The target is an acylphosphatase from Saccharospirillaceae.

Target sequence: MLCMKAWVYGKVQGVGYRMYCRKRARELGVAGYAQNLPDGRVEVLMYGEEDALSAMIDSLHEGPRFSQVLGVDVERVSTGETPPQGFMTG

Starting nanobody, numbered sequentially along the chain: EVQLQESGGGLVQAGGSLRLSCAASGSIANAWAMGWYRQAPGKQREVVAVIKSSGSTNYVDSVKGRFTISRDNAKNTVYLQMNSLKPEDTAVYYCNVKPRSSLFDSEWGKGTLVTVSS

A model of the two together, with the target as the first chain:
Amino acid sequence: MLCMKAWVYGKVQGVGYRMYCRKRARELGVAGYAQNLPDGRVEVLMYGEEDALSAMIDSLHEGPRFSQVLGVDVERVSTGETPPQGFMTG
Amino acid sequence: EVQLQESGGGLVQAGGSLRLSCAASGSIANAWAMGWYRQAPGKQREVVAVIKSSGSTNYVDSVKGRFTISRDNAKNTVYLQMNSLKPEDTAVYYCNVKPRSSLFDSEWGKGTLVTVSS
């Protein structure tokens, strides 16, 4: 299991991006969250198996139909003591 | 490790065209994304165009309709066709590749200067 954080930029707020992330994460068995940031980016926390996270990153780059993803920056992060248990939107 | 070398920059008058090339030392066929970025003096590096593994493209609004990103996987090369150039397009242009072989790494070229005179 790996924990990763991604920052997605482009036209990614107000286009169903966070709900798209939740749907894909649930299909892939990825826990975490997708959250709009004040600067227009979407922050995505992802916890799961490496193959599932690789597939999730593919999905982050594509985005839903009305989005325009210009980039995804990814970092490895610590889960802390309590790993996430589902996928939330905020 | 993939090494990237940009070329095709130069001095051009406004309204002119340039084609940038980014030669990769290894296969680019299996990348999440590839893109062109630019950095004008005193500004942060900004994304210009991206081409995804699916072949889909996205552009920053200021270049839509003028710039076209493409790739040739057989030649391991990414291109940026720049038409209708404006003085505000003046910048060092960088190629970036996000290889699937690493979840965290991306590779950058050293840049090629584009100067657009009025």
């Amino acid at each position: 299991m790996l924990c990763m954080k991604a920052w997605v930029y482009g036209k990614v707020q107000g286009v169903g991006y966070r709900m798209y992330c939740r749907k894909r994460a649930r299909e892939l068995g990825v826990a975490g969250y997708a959250q709009n940031l004040p600067d227009g980016r979407v922050e995505v926390l992802m916890y799961g198996e490496e193959d599932a996270l690789s597939a999730m990153i593919d999905s982050l780059h594509e985005g839903p139909r009305f989005s325009q993803v210009l980039g995804v920056d990814v970092e490895r992060v610590s889960t802390g003591e309590t790993p996430p248990q589902g996928f939330m939107t905020g | 490790e993939v090494q990237l070398q940009e070329s095709g920059g130069g001095l051009v008058q406004a309204g002119g065209s340039l084609r940038l090339s980014c030669a990769a030392s290894g296969s680019i066929a299996n990348a999440w994304a590839m893109g062109w970025y630019r950095q004008a003096p005193g500004k942060q590096r900004e994304v210009v165009a991206v081409i995804k593994s699916s072949g889909s493209t996205n552009y920053v609004d200021s270049v839509k309709g003028r710039f076209t990103i493409s790739r040739d996987n057989a030649k391991n090369t990414v291109y940026l066709q720049m038409n209708s150039l404006k003085p505000e397009d003046t910048a060092v242009y960088y190629c970036n590749v996000k290889p699937r072989s690493s979840l965290f790494d991306s590779e950058w070229g050293k840049g090629t200067l584009v100067t657009v005179s009025s």

All structures and binding outcomes described here come from computation, and none has been measured.

## Variant 1: Phe104→Met

In the starting nanobody, Phe104 of CDR3 lies against the target's Met4, Val74, Glu75 and Arg76. Replacing it with methionine leaves predicted binding about the same, so the working design is unchanged. Met104 makes no lasting contact with the target, which suggests that the ring's packing brings little net benefit.

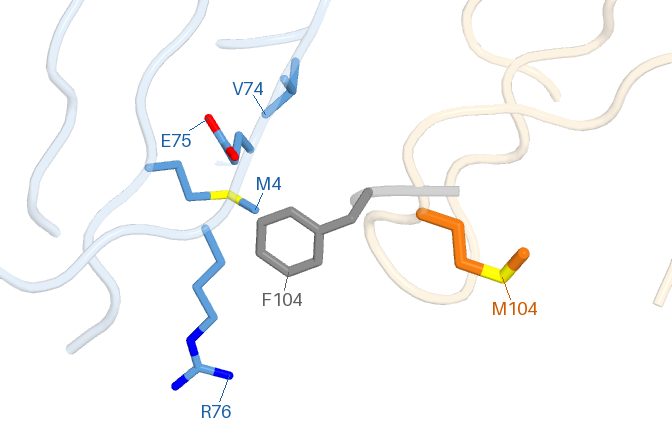
Phe104→Met near target Met4, Val74, Glu75 and Arg76, with the old side chain in gray, the new one in orange and target residues in blue. Only one of the repeated predictions is pictured each time, with dashes for its possible hydrogen bonds; the text goes by what most predictions agree on, which may be fewer bonds.

## Variant 2: Asp105→Glu

The neighboring CDR3 residue, Asp105, has no steady partner on the target. The longer glutamate is computed to be neutral and is not kept. It finds no partner either, and the loss of packing between framework Val47 and target Tyr9 carries no evident cost.

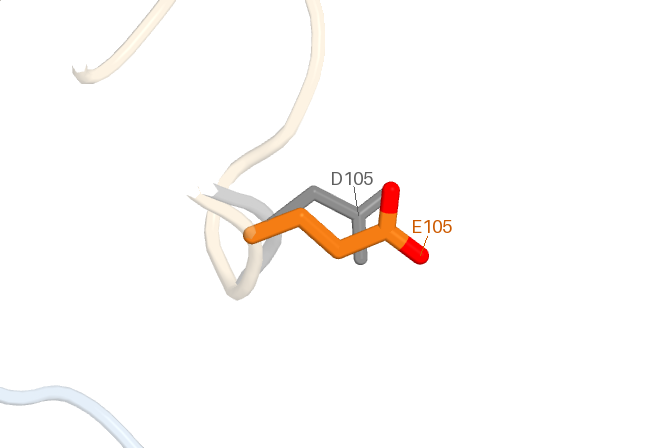
Asp105→Glu, with no target residue near enough to be drawn.

## Variant 3: Ala33→Asp

Ala33, in CDR1, only grazes the target's His61. With aspartate here, the nanobody is a far poorer predicted binder, and the replacement is dropped. The model cannot place this variant reliably on the target. Possibly a larger, charged side chain is hard to accommodate where only a methyl group sat.

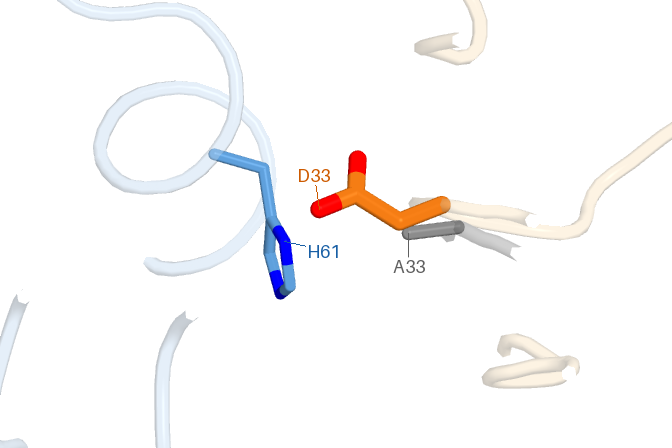
Ala33→Asp beside target His61.

## Variant 4: Phe104→Ser

Here the ring that rests on target Met4, Val74, Glu75 and Arg76 gives way to a small polar side chain. The replacement is predicted to stabilize the complex and enters the working design. Ser104 lies against Glu75, while the binder's Leu103 gains contact with Ile57 on a target helix. A small neighbor may let the leucine settle onto this hydrophobic surface, which the still bulky methionine apparently does not allow.

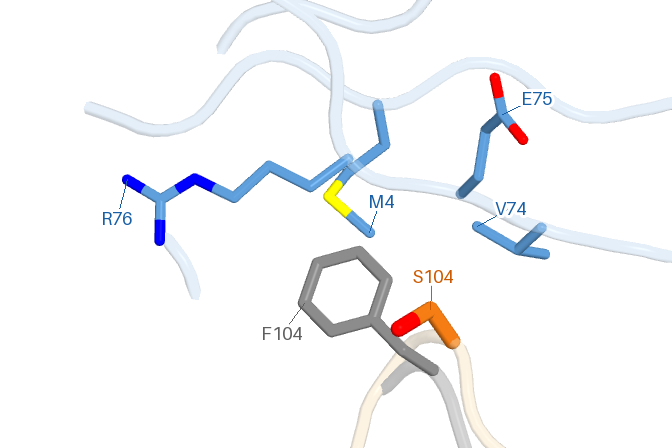
Phe104→Ser with target Met4, Val74, Glu75 and Arg76.

## Variant 5: Ser56→Asp + Tyr59→Gly

In CDR2, Ser56 forms a hydrogen bond with target Glu62, and Tyr59 brushes target Gln68 and Leu70. The variant is less likely to bind, by the model, and is set aside. Asp56 brings a negative charge close to Glu62, and Gly59 only skims Leu70. Although some contacts form elsewhere, the binder's Ser54 and Lys64 lose their hydrogen bonds to Glu62 and Gln68, and Leu103 leaves Ile57. Charge repulsion and a looser backbone at the glycine could each contribute.

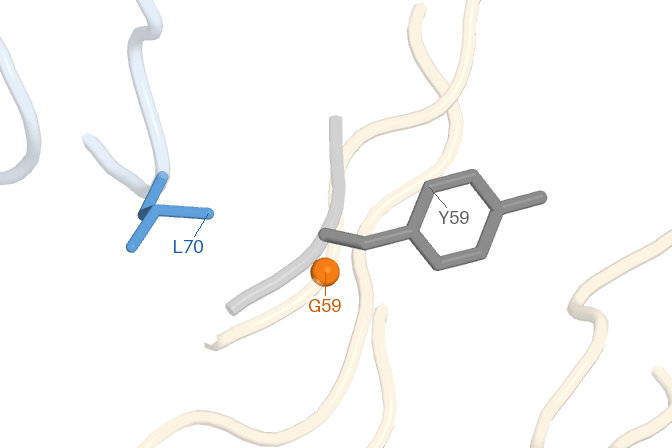
Tyr59→Gly near target Leu70.

## Variant 6: Ser54→Tyr + Ser104→Asn

The binder's Ser54, in CDR2, is hydrogen-bonded to target Glu62, and its Ser104 rests on target Glu75. Enlarging both is computed to be highly unfavorable, and both serines stay. No dependable model of the complex emerges. A tyrosine may be too bulky for the serine's place beside Glu62, but its effect cannot be separated from that of the asparagine.

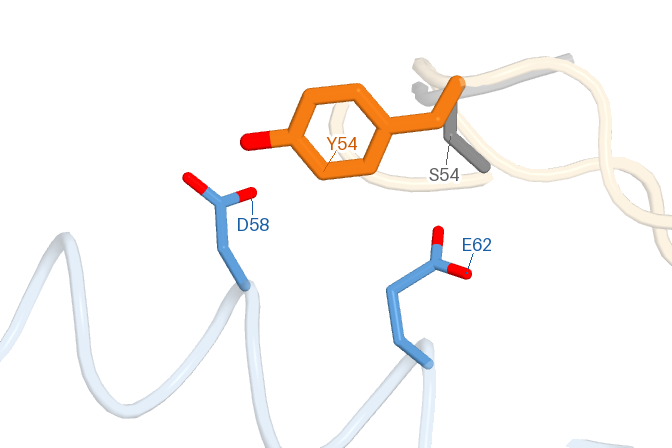
Ser54→Tyr, superposed on the earlier design's pose, with target Asp58 and Glu62.

## Variant 7: Ser56→Pro

This replacement alters only Ser56, the CDR2 residue bonded to target Glu62. It is predicted to destabilize the complex severely and is discarded. The binding geometry becomes uncertain. Proline removes the hydroxyl, but it also removes the backbone NH and restricts the chain, so a distorted CDR2 is a plausible cause.

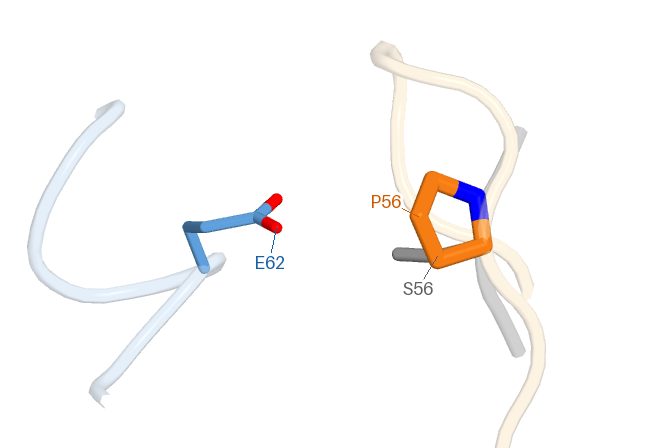
Ser56→Pro next to target Glu62.

## Variant 8: Trp32→Arg

Trp32 of CDR1 covers the target helix at Ser54, Ile57, Asp58 and His61. Arginine in its place gives a far better predicted binder, which becomes the working design.

Arg32 still packs against target Ser54, Ile57 and His61, but it also forms a salt bridge with Asp58 and hydrogen bonds to the side chain and backbone of that serine. Nearby, the binder's Ala33 settles against His61 and its Lys52 against Glu62, while Ser104 leaves Glu75. Arginine probably suits this helix because its aliphatic stem preserves much of the packing while its positive tip complements an acidic surface.

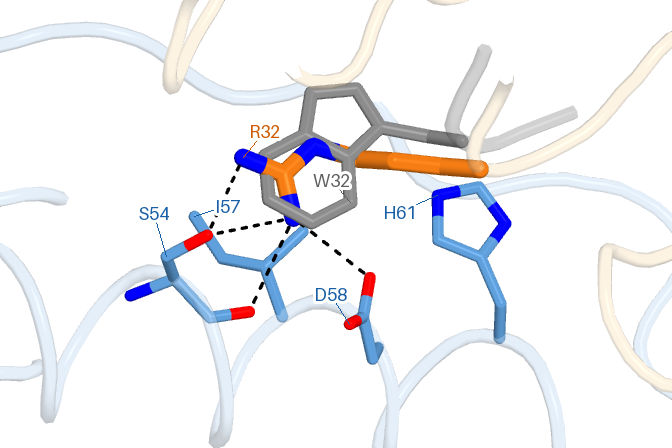
Trp32→Arg with target Ser54, Ile57, Asp58 and His61.

## Variant 9: Ser104→Ala

In the working design, Ser104 now sits against Val74 on a target strand. Alanine is about equally likely to bind, by the model, and serine is retained. Ala104 makes the same contact, so small size seems to matter more here than the hydroxyl.

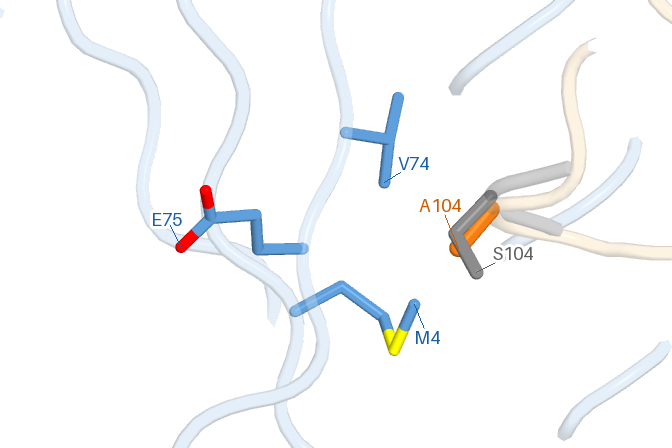
Ser104→Ala near target Met4, Val74 and Glu75.

## Variant 10: Ser53→Thr + Arg100→Trp

Ser53 of CDR2 is in faint contact with target Glu62, and Arg100 of CDR3 forms a salt bridge with target Asp58. The pair of replacements is computed to be strongly unfavorable and goes no further. The model settles on no convincing complex. Tryptophan cannot form the salt bridge, an obvious potential cost, though the branched threonine may share responsibility.

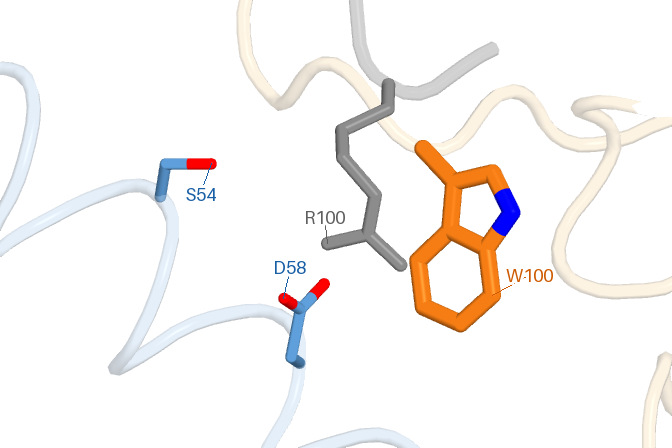
Arg100→Trp with target Ser54 and Asp58.

## Variant 11: Lys98→His

Lys98, in CDR3, packs against target His61, donates a hydrogen bond to the backbone of Val72 and pairs with Asp73. Histidine makes no appreciable difference to predicted binding, and the lysine stays. His98 keeps only the packing on His61, so the lysine's polar contacts appear dispensable in this design, perhaps because they compete with water.

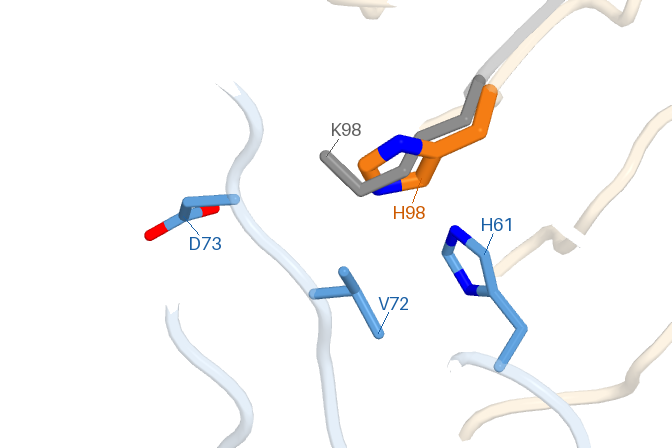
Lys98→His among target His61, Val72 and Asp73.

## Variant 12: Ser53→Arg + Ser56→Asn

At this stage both CDR2 serines lie just within reach of target Glu62. The variant is more likely to bind, by the model, and both replacements pass into the working design.

Arg53 forms a salt bridge with target Asp58 and a hydrogen bond from its backbone to Glu62, whereas Asn56 remains peripheral. The binder's Ser54 adds a backbone hydrogen bond to Glu62, and Lys52 packs on target Val69 and bonds to its backbone as the binder's Asn58 lets go of it. The contacts point toward the extra positive charge at the acidic helix, but neither replacement is tested alone.

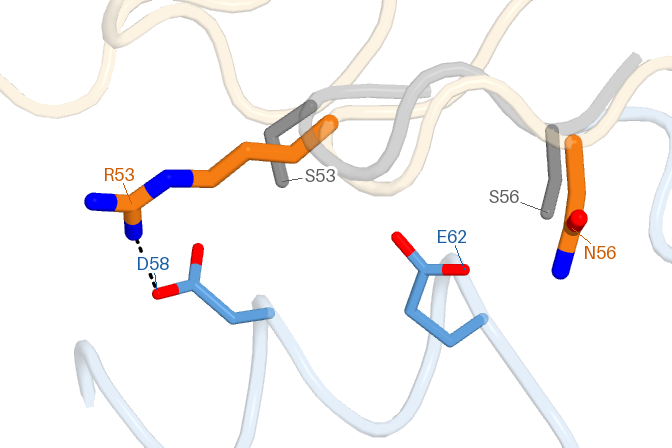
Ser53→Arg + Ser56→Asn with target Asp58 and Glu62.

## Variant 13: Arg100→Leu

Arg100 now lies along target Asp58, forming a salt bridge with it and a hydrogen bond with target Ser54. The leucine variant is a poorer predicted binder and is not adopted. Leu100 makes only glancing contact with the target serine. Even with Arg32 and Arg53 also directed at Asp58, this site seems to favor a long, charged side chain, which is consistent with the tryptophan variant.

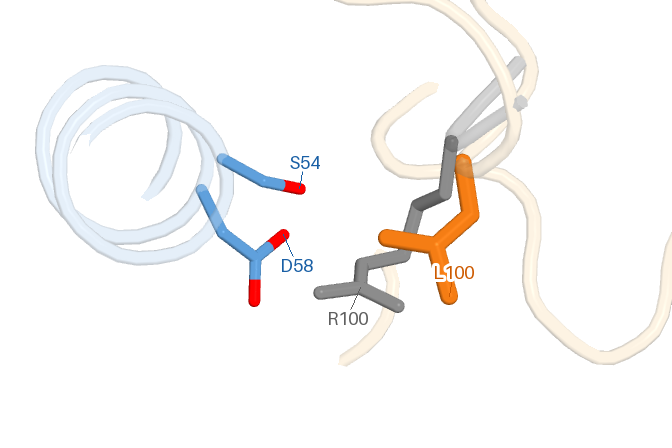
Arg100→Leu beside target Ser54 and Asp58.

## Variant 14: Val50→Trp + Lys98→Leu

Val50 of CDR2 packs against target Leu70, while Lys98 touches target His61 and pairs with Asp73. Together, the replacements are predicted to destabilize the complex greatly, so the working design stands. The variant has no well-defined placement on the target. Since histidine is tolerated at position 98, losing the salt bridge is unlikely to be the whole explanation. Tryptophan may crowd Leu70, or leucine may fit poorly beside His61.

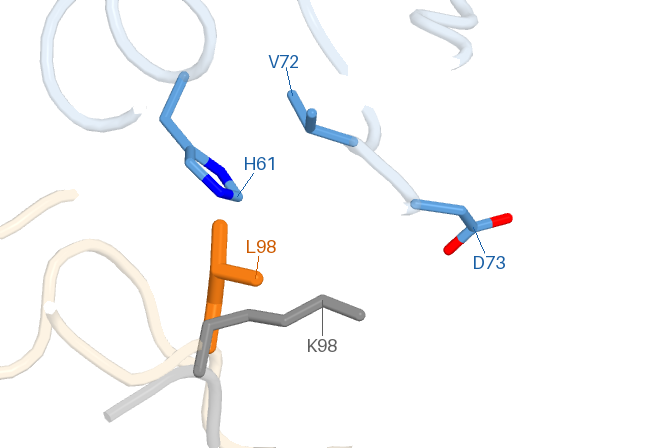
Lys98→Leu, overlaid on the earlier design's pose, with target His61, Val72 and Asp73.

## Variant 15: Ser54→Asn + Ser104→Leu

The binder's Ser54 holds target Glu62 through both its hydroxyl and its backbone, and Ser104 rests on target Val74. This combination is computed to be unfavorable and is left behind. Asn54 scarcely reaches Glu62, while Leu104 spreads over target Met4, Val74 and Glu75. Lys52 trades packing on Glu62 for a bond to its backbone, Lys98 loses its salt bridge to Asp73, and Arg100 loses its bond to target Ser54. The lost polar contacts, renewed bulk at position 104, or both may be responsible.

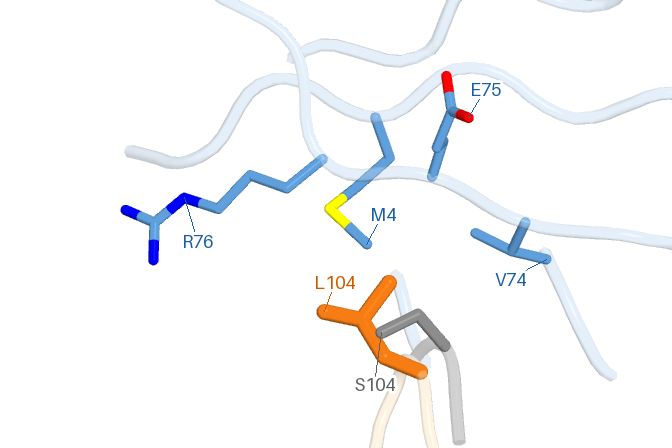
Ser104→Leu with target Met4, Val74, Glu75 and Arg76.

## Variant 16: Arg32→Gln + Tyr59→Gly

Arg32 engages target Ser54, Ile57, Asp58 and His61, whereas Tyr59 lightly touches target Gln68 and Leu70. By the model, the variant is much less likely to bind, and neither replacement is kept. Gln32 retains Ile57 and the bond to the target serine's backbone, but it loses His61 and offers Asp58 only a neutral hydrogen bond. Gly59 stays at the fringe of Leu70. Asn56 gains a bond to Glu62, while the binder's Tyr37 and Lys52 release target Tyr9 and Val69. The missing charge is a likely cost, although the glycine, also present in variant 5, could contribute.

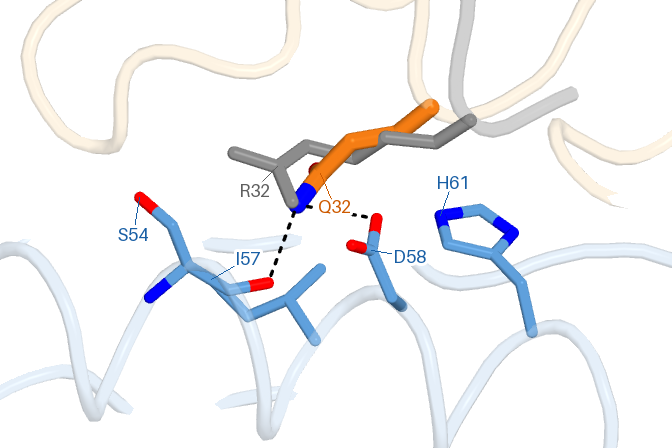
Arg32→Gln with target Ser54, Ile57, Asp58 and His61.

## Variant 17: Ser104→Pro

Proline is substituted for Ser104, the CDR3 residue lying on target Val74. The result is a much poorer predicted binder, and serine remains. Pro104 still touches Val74, but the adjacent Leu103 loses its packing on target Leu53, Ser54 and Ile57. The constrained backbone probably draws the leucine off the helix, supporting the idea that position 104 acts mainly through its neighbor.

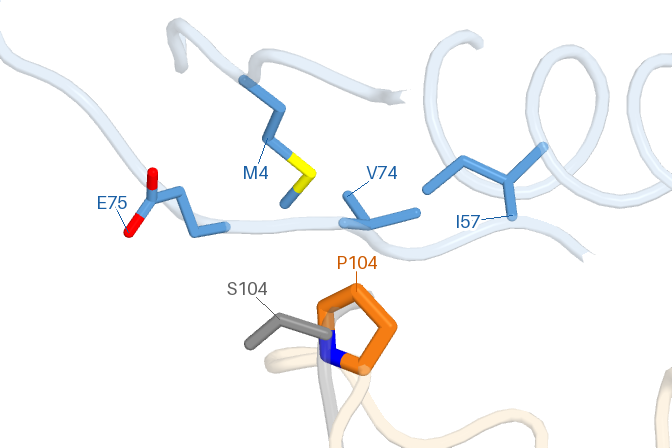
Ser104→Pro near target Met4, Ile57, Val74 and Glu75.

## Variant 18: Ala33→Asn + Ser54→Ile

The binder's Ala33 packs against target His61, and its Ser54 is hydrogen-bonded to target Glu62. The two replacements are computed to be very unfavorable together and are not carried forward. Asn33 keeps the packing and adds a hydrogen bond to His61, and Asn56 gains one to Glu62. Ile54, however, merely presses against Glu62, and Arg100 loses its packing on Asp58 and its bond to target Ser54. A nonpolar group against a carboxylate may be costly, as may extra bulk at position 33, where aspartate also fares badly.

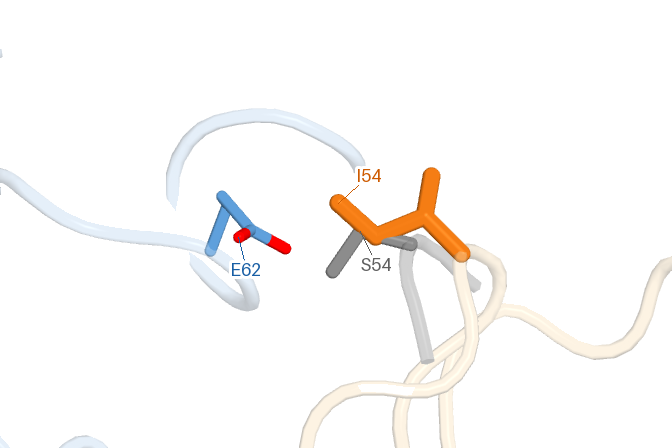
Ser54→Ile against target Glu62.

## The final design

The best design overall is variant 12, which carries Trp32→Arg + Ser53→Arg + Ser56→Asn + Phe104→Ser. It is a far better predicted binder than the starting nanobody, and its interface is modelled with confidence.

Final sequence: EVQLQESGGGLVQAGGSLRLSCAASGSIANARAMGWYRQAPGKQREVVAVIKRSGNTNYVDSVKGRFTISRDNAKNTVYLQMNSLKPEDTAVYYCNVKPRSSLSDSEWGKGTLVTVSS

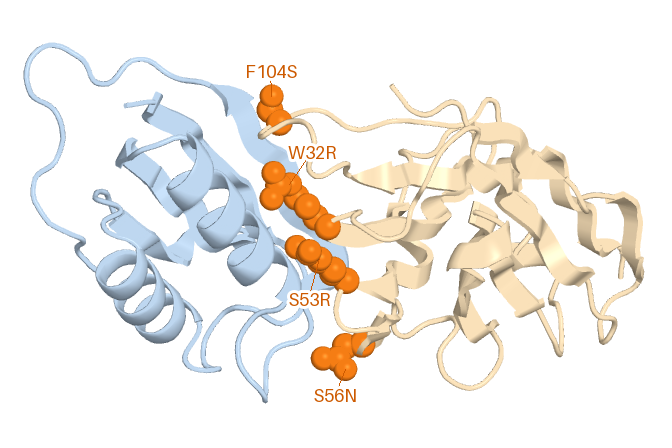
The final complex, with the target in pale blue, the binder in pale orange and the side chains that differ from the start as orange spheres.

## What this target wants from a binder

The predictions favor positive charge facing the target helix around Asp58, which binder Arg32, Arg53 and Arg100 all engage. The evidence is clearest at positions 32 and 100, each tested alone. Next to this cluster, they favor a small alanine at binder position 33 against His61 and a serine at position 54 that bonds to Glu62. Every variant that enlarges either residue is a poorer predicted binder, although only Ala33→Asp is tested in isolation.

Hydrophobic packing flanks this polar center. Binder Leu103 lies on target Met4, Leu53, Ser54 and Ile57, and it appears best served by serine or alanine at position 104. On the other side, binder Val47 and Val50 cover target Leu70, while Tyr37, Lys52, Asn58 and Lys64 reach target Tyr9, Val69 and Gln68. These contacts are present in the model but not individually tested. Position 98 accepts lysine or histidine against His61, and position 105 accepts either acidic residue.

The predictions weigh against proline at binder positions 56 and 104, bulk at 104 and a hydrophobic residue in place of Arg100. With less certainty, because the evidence comes from paired replacements, they also discourage a negative charge at position 56 beside target Glu62, glycine at 59 and tryptophan at 50.